Side-chain changes in a minibinder against a bacterial CheW-like domain

A binder to this site on a bacterial CheW-like domain-containing protein has to cover nonpolar side chains on strands and loops while accommodating the charged and polar groups around them. Burying the former can be favorable, whereas burying the latter without a partner carries a cost. All structures and outcomes described here came from a structural model, and although plausible, they remain predictions that no experiment has checked.

Target sequence: MRNKIAPTVTQPDELQQFSTFYLAEALCGIDIGLIHEITKDFRITKVPLAPDHVVGIMNLRGQIVTVINQSRKIGFTPTPLDGTSSIIIVASKGGEQVGLLVDQIKDVIAVPKRQIAPSPSNVKGAQGKFFAGVVRIEDQELMAVLNVDAVLAP

Starting sequence of the 77-residue minibinder: SRRRARRIRRARERELQDLIDEFFRVLPEDDPEEALRRIVRRARRLLRRLRGPGLRRLARLTRNFIRILEIFIRMAQ

Predicted starting complex, target first:
């Protein structure tokens, strides 16, 4: 009696959802599961002697939240504080809330995980740690996937 | 004419798509830096040819591609 080996069932592609935004003219994405909220209404207090990438602190409903100019930390032109920018609130691994300054919020998208090309295997520069990969979201549009842990690291 | 303008736009779109395809081909190579630099020079030349109101979206997409190329060139340095 012949046993029939069942064919491997093709699963639907596992999707990953990203909140997307511009840092300068680069379209970037952060896994939406890491985001607590996004705000355009904020007031920043400067912190003397903080690293250059620290914009300052803000009061988020009684909590003090550090705000990072992630463009500056990555080595891009820093995001201006001119009323057009937004802050994405994320949690660090320790549970601390941190604000990430972005140039412009865009759509939430879902992409198949298999379509995300990982960053090159022989990353040499310090900036390489800030990006986990790149994905084509349309024939002509790319999104860089941020490594939020690296952006949050000291 | 409108028909010629559409043909020009579609040709430019194919040029951008070809450059993006090449980017994804070279990205996993052991030392992609020089290949990436050649791609970004070609993308910048394409961008200079994307003038006029019918090409504004394609110019924006090309600038997005160039910025992402610059990210990955910095990684390879």
């Amino acid at each position: 009696m012949r046993n029939k080996i069942a064919p491997t069932v093709t699963q639907p592609d596992e999707l990953q959802q990203f909140s997307t935004f511009y840092l300068a003219e680069a379209l970037c994405g952060i896994d939406i599961g890491l985001i607590h909220e996004i705000t355009k209404d904020f007031r920043i207090t400067k912190v003397p002697l903080a690293p250059d990438h620290v914009v300052g602190i803000m009061n988020l409903r009684g909590q003090i939240v550090t705000v990072i100019n992630q463009s500056r930390k990555i080595g891009f032109t820093p995001t201006p504080l001119d009323g057009t920018s937004s802050i994405i609130i994320v949690a660090s691994k320790g549970g601390e809330q941190v604000g990430l300054l972005v140039d412009q919020i865009k759509d939430v998208i879902a992409v198949p995980k298999r379509q995300i090309a990982p960053s090159p295997s022989n990353v040499k520069g310090a900036q390489g740690k800030f990006f986990a990969g790149v994905v084509r979201i349309e024939d002509q549009e790319l999104m860089a996937v941020l490594n939020v842990d690296a952006v949050l690291a000291p | 004419s409108r028909r010629r303008a559409r043909r020009i736009r579609r040709a430019r779109e194919r040029e951008l798509q070809d450059l993006i395809d090449e980017f994804f081909r070279v990205l996993p190579e052991d030392d992609p830096e020089e290949a990436l630099r050649r791609i970004v020079r070609r993308a910048r030349r394409l961008l200079r040819r994307l003038r006029g109101p019918g090409l504004r979206r394609l110019a924006r997409l090309t600038r997005n591609f160039i910025r992402i190329l610059e990210i990955f060139i910095r990684m390879a340095q």

The binder faced the target mainly with helices 1 and 3. Each variant was made from the running best, initially the starting design, and compared with it. Changed residues always belong to the binder, and the partners they touched belong to the target.

The first variant carried D30G, in the loop after helix 1, where the backbone of D30 hydrogen-bonded to target N122. Predicted stability was essentially unchanged, and the starting design remained the running best. Glycine kept the bond, which suggests that the aspartate side chain contributed little.

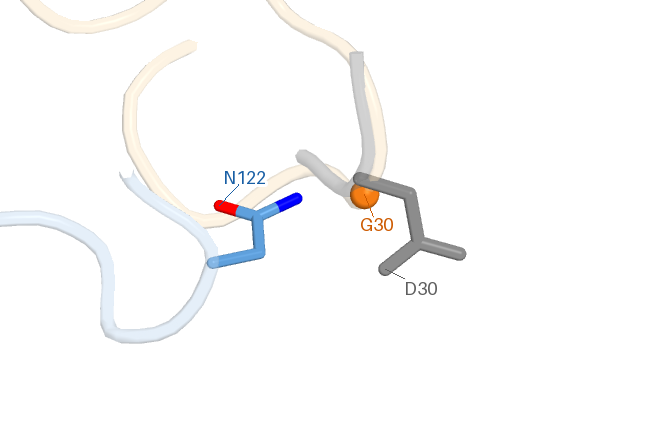
D30G beside target N122, with the old side chain in gray, the new one in orange and target residues in blue. The close-ups each come from a single predicted structure, whose polar contacts are dashed; the discussion ignores those that don't recur across predictions.

L27M in helix 1 was combined with I71D in helix 3. Binder L27 had packed on target P120, and I71 on F76 and F131. The pair was predicted to destabilize the complex severely and was discarded. The model could not place the binder reliably. Pressing a carboxylate against aromatic rings was a plausible cause, although neither change was tested alone.

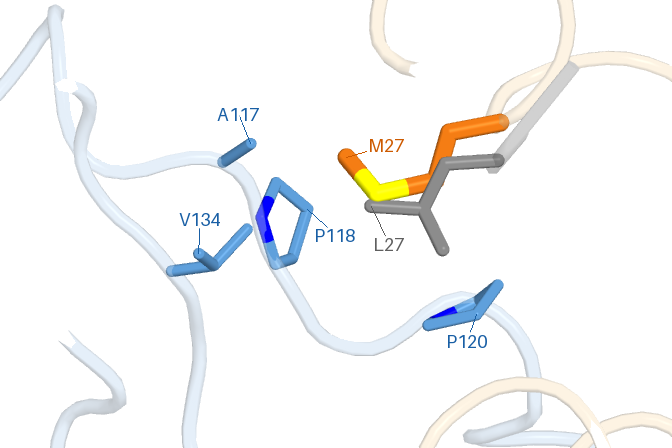
L27M with target A117, P118, P120 and V134.

R63H replaced a helix 3 arginine that lay against target E25 and formed a salt bridge with it. The predicted effect was neutral, and the change was not kept. Histidine only grazed E25, so this salt bridge appeared dispensable.

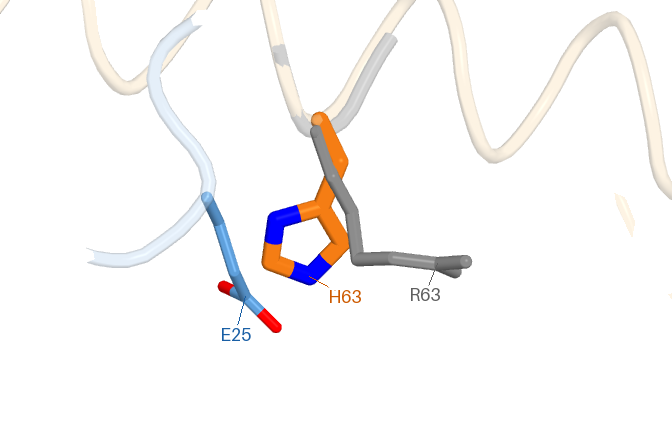
R63H with target E25.

In helix 3, F72M altered a ring that rested on target P120 and V134. The complex was predicted to be about as stable as before, leaving the running best in place. Methionine lay against S119 and P120, and binder I68 gained contact with A144, while binder M75 lost its hold on S119 and K124. The long, flexible side chain apparently made an adequate substitute.

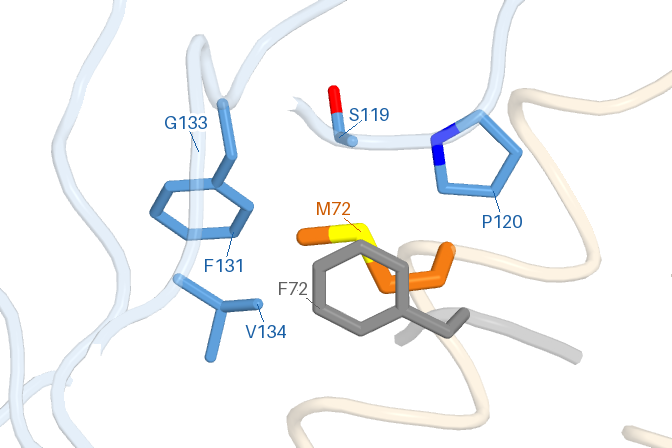
F72M with target S119, P120, F131 and V134.

I68H changed a helix 3 residue that sat on target L142 and M143. Its predicted effect was strongly negative, and it was rejected. No reliable binding arrangement emerged, probably because a polar imidazole was poorly suited to burial against these nonpolar strand residues.

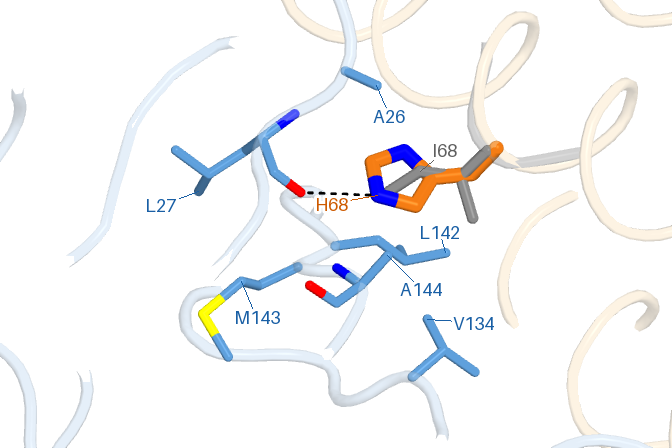
I68H with target V134, L142, M143 and A144.

Q17S shortened a helix 1 glutamine that only brushed target R136, D139 and Q140. It was predicted to stabilize the complex and became the running best. Serine hydrogen-bonded to R136 and D139, and its backbone also bonded to R136. A smaller residue may have let the helix settle against this polar patch.

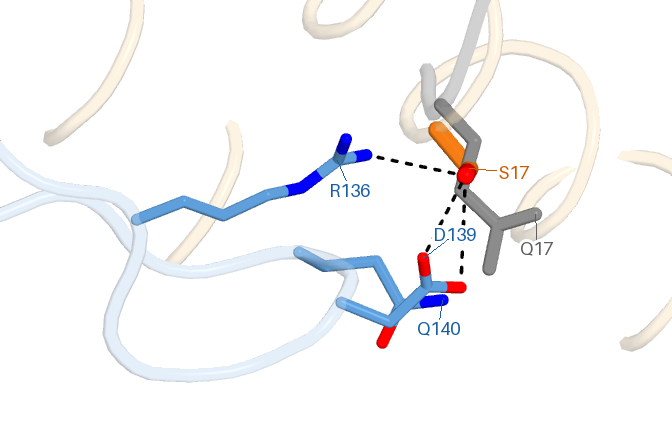
Q17S with target R136, D139 and Q140.

The next variant joined D30P in the loop with E70Q in helix 3. In the running best, neither old residue held a steady target contact. The predicted effect was positive, and both changes were carried forward. The backbone of P30 bonded to target N122, Q70 lightly touched Q127, and binder I71 gained contact with Q127 and a backbone hydrogen bond to G128. A stiffer loop or the removal of negative charge may have helped, but the two changes could not be credited separately.

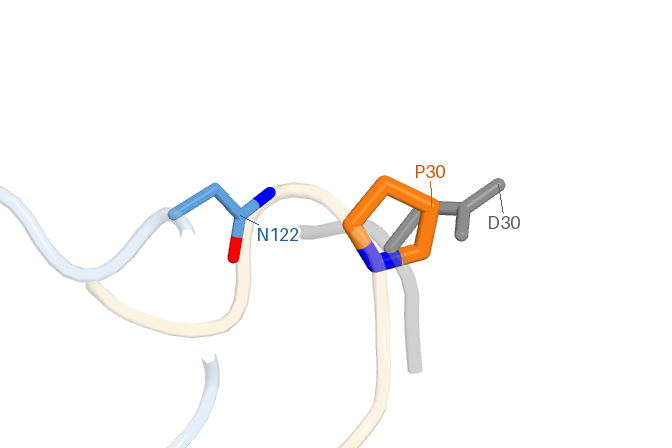
D30P with target N122.

V40L enlarged a helix 2 residue that had no lasting contact with the target. The change was predicted to destabilize the complex and was dropped. Leucine did not engage the target either, but contacts shifted elsewhere, and binder L27 and P30 lost P120 and N122, respectively. The extra bulk may have disturbed the packing of the binder's own helices.

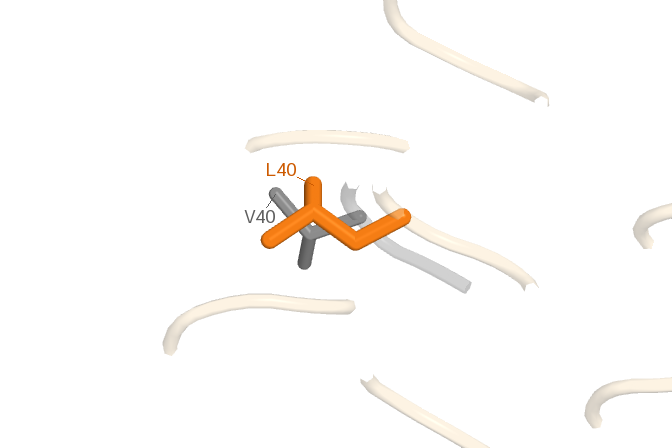
V40L, with no target residue near enough to be drawn.

I71H replaced the helix 3 isoleucine that touched target F76, Q127 and F131 and bonded through its backbone to G128. The predicted effect was negative, so isoleucine stayed. Histidine lay against F130 and F131, giving up F76, Q127 and the backbone bond. Its flat, polar ring probably fitted this aromatic patch less well.

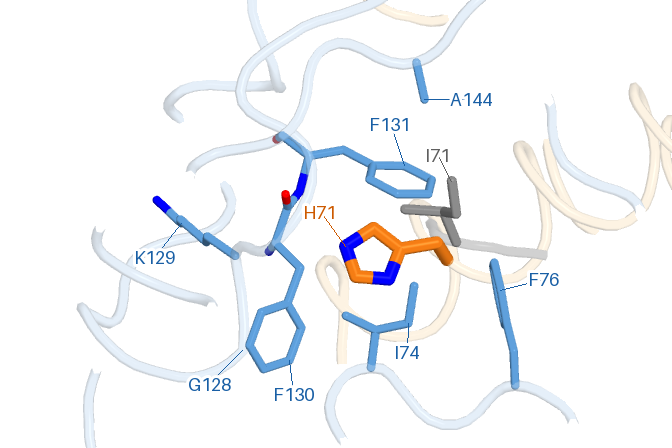
I71H with target F76, G128, F130 and F131.

L61E and N64V were introduced together in helix 3. L61 had rested on target Q140 and E141, and N64 had hydrogen-bonded to the backbone of target L27 and L142. A large destabilization was predicted, and neither change was kept. E61 brought a negative charge close to E141, while valine could not hydrogen-bond through its side chain and made only glancing contacts. The salt bridge from binder R57 to E138 also disappeared. Either change could have accounted for the result.

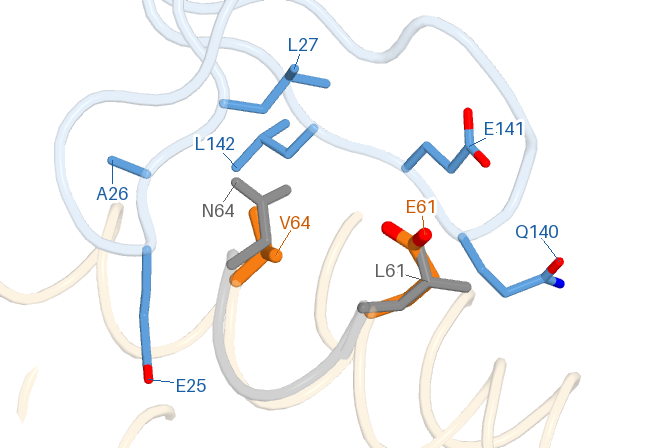
N64V and L61E with target E25, L27, Q140, E141 and L142.

L58T changed a helix 3 leucine at the fringe of target Q140. It had no appreciable predicted effect and was not adopted. Threonine made no steady target contact, suggesting that the original one mattered little.

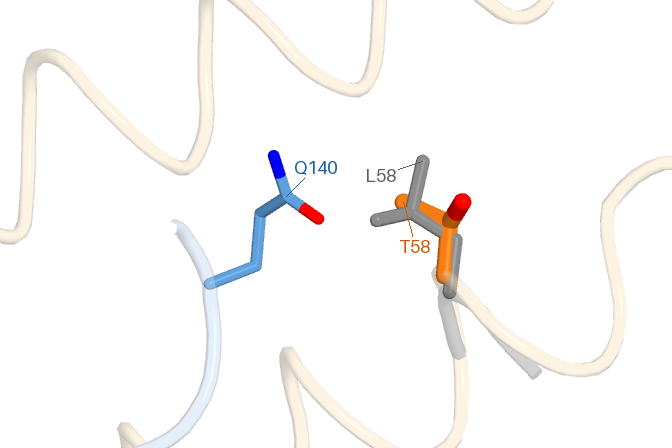
L58T with target Q140.

E13A removed a helix 1 carboxylate from a position that also just reached target Q140. Predicted stability stayed about level, and the running best was retained. Alanine kept the same marginal contact, so the charge seemed unimportant here.

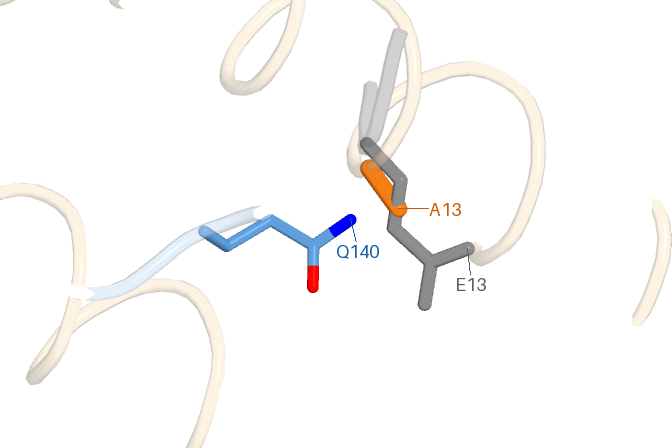
E13A with target Q140.

F23W in helix 1 was paired with R57K in helix 3. F23 had packed on target V134 and L142, and R57 had formed a salt bridge with E138. Together they were predicted to destabilize the complex, and both were discarded. Tryptophan kept both nonpolar partners, although binder F24 lost V134, and lysine made no steady contact. The missing salt bridge or crowding by the larger ring could have been responsible.

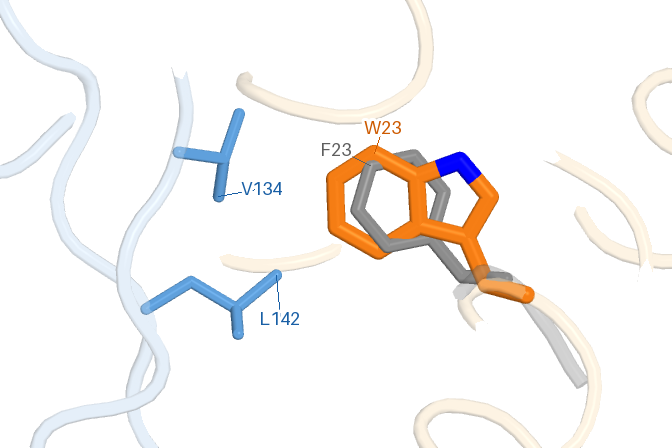
F23W with target V134 and L142.

F72L returned to the helix 3 phenylalanine, which by then lay on target P120 and V123. The predicted effect was strongly negative, and phenylalanine was retained. Leucine left both partners and touched F131 instead. Since methionine had kept P120 and was tolerated in an earlier background, reach to this loop probably mattered more than aromaticity.

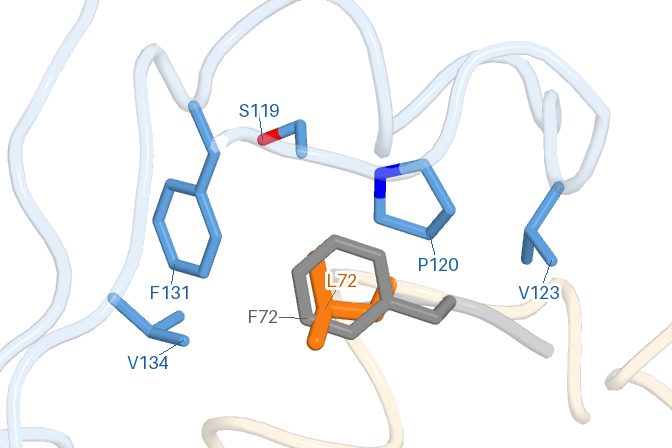
F72L with target P120, V123 and F131.

S17G removed the helix 1 serine that hydrogen-bonded to target R136 and D139. The variant was predicted to be about equally stable, and serine was kept. Glycine lost those bonds and only skimmed R136 and Q140. The earlier gain from Q17S may therefore have owed more to removing glutamine's bulk than to adding hydrogen bonds.

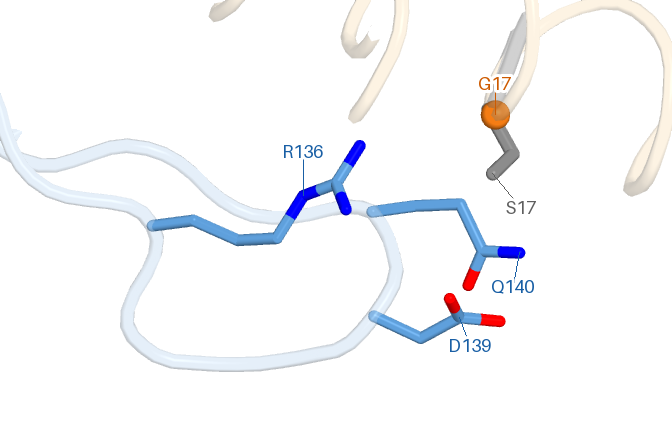
S17G with target R136, D139 and Q140.

R57H changed only the helix 3 arginine that paired with target E138. Predicted to destabilize the complex, it was not carried forward. Histidine, shorter and mostly uncharged, found no steady partner. Lysine had also failed to hold E138, which suggests that the interaction relied on arginine's length and guanidinium group.

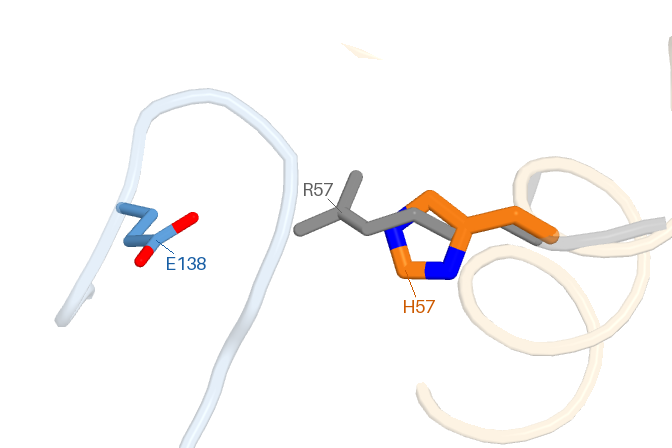
R57H with target E138.

I71M placed methionine at the helix 3 position where isoleucine contacted target F76, Q127, G128 and F131. The predicted effect was negative, and the running best stood. Methionine preserved both aromatic contacts and the backbone bond, exchanging Q127 for A144. These contacts did not clearly explain the loss, but together with I71H the result suggested a preference for isoleucine's compact, branched shape.

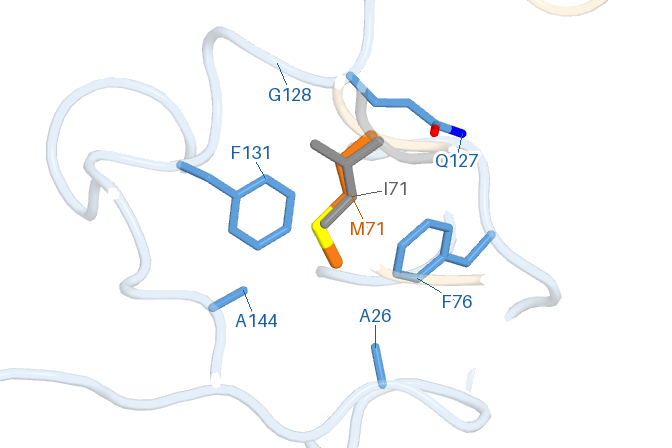
I71M with target F76, Q127, G128, F131 and A144.

F23Y added a hydroxyl to the helix 1 ring that lay on target V134 and L142. This change was predicted to stabilize the complex and gave a new running best. Tyrosine kept L142, but both it and binder F24 lost V134, which was taken up by binder I68 and F72. F72 also gained G128. No hydrogen bond from the hydroxyl to the target appeared, so the benefit may have come from this repacking.

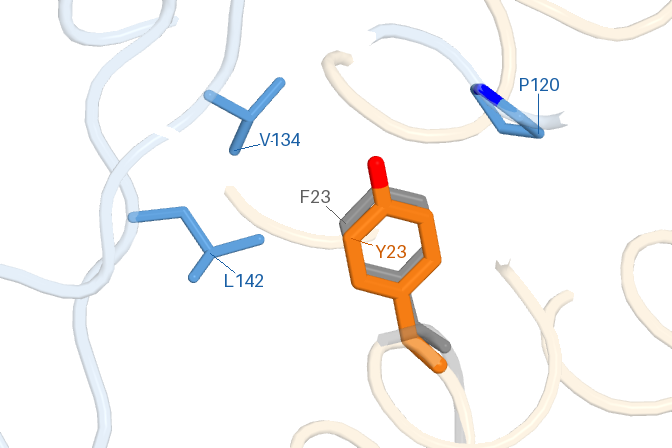
F23Y with target P120, V134 and L142.

Y23W in helix 1 was combined with the loop reversion P30D. Y23 had rested on target L142, and the backbone of P30 had bonded to N122. The pair was predicted to destabilize the complex greatly and was rejected. Tryptophan touched V134 and L142, and aspartate kept the backbone bond, while binder F72 lost G128. The contacts explained little of so large a loss, which could have reflected the bulkier ring, a looser loop or both.

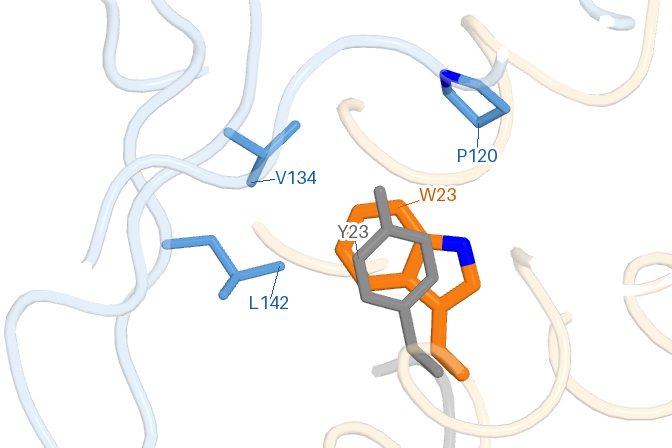
Y23W with target P120, V134 and L142.

The overall best design carried Q17S, F23Y, D30P and E70Q. It was predicted to form a far more stable complex than the starting design, with a confidently modelled interface.

Final sequence: SRRRARRIRRARERELSDLIDEYFRVLPEPDPEEALRRIVRRARRLLRRLRGPGLRRLARLTRNFIRILQIFIRMAQ

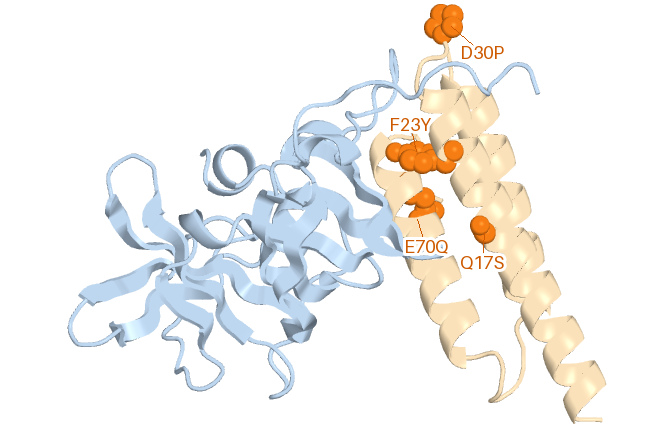
The whole final complex, with the target in pale blue, the binder in pale orange and side chains that differ from the start as orange spheres.

For this target, the predictions favored a nonpolar core over target V134, L142 and M143, supplied by binder I20, Y23, F24, F65 and I68, of which only positions 23 and 68 were varied. They favored tyrosine at 23, isoleucine at 71 against target F76 and F131, and a side chain at 72 long enough to reach target P120. Around that core, they favored a small residue at 17 near target R136, arginine at 57 for target E138, and proline at 30 together with glutamine at 70. Binder N64, which bonded to the target backbone, and L61 were best left in place, although they were tested only as a pair. Binder positions 13, 58 and 63 tolerated the changes tried.

The predictions argued against histidine at binder positions 57, 68 and 71, methionine at 71, and leucine at 40 or 72. On less direct evidence from paired changes, they also argued against tryptophan at 23 and against acidic residues facing the target's aromatic patch or its E141.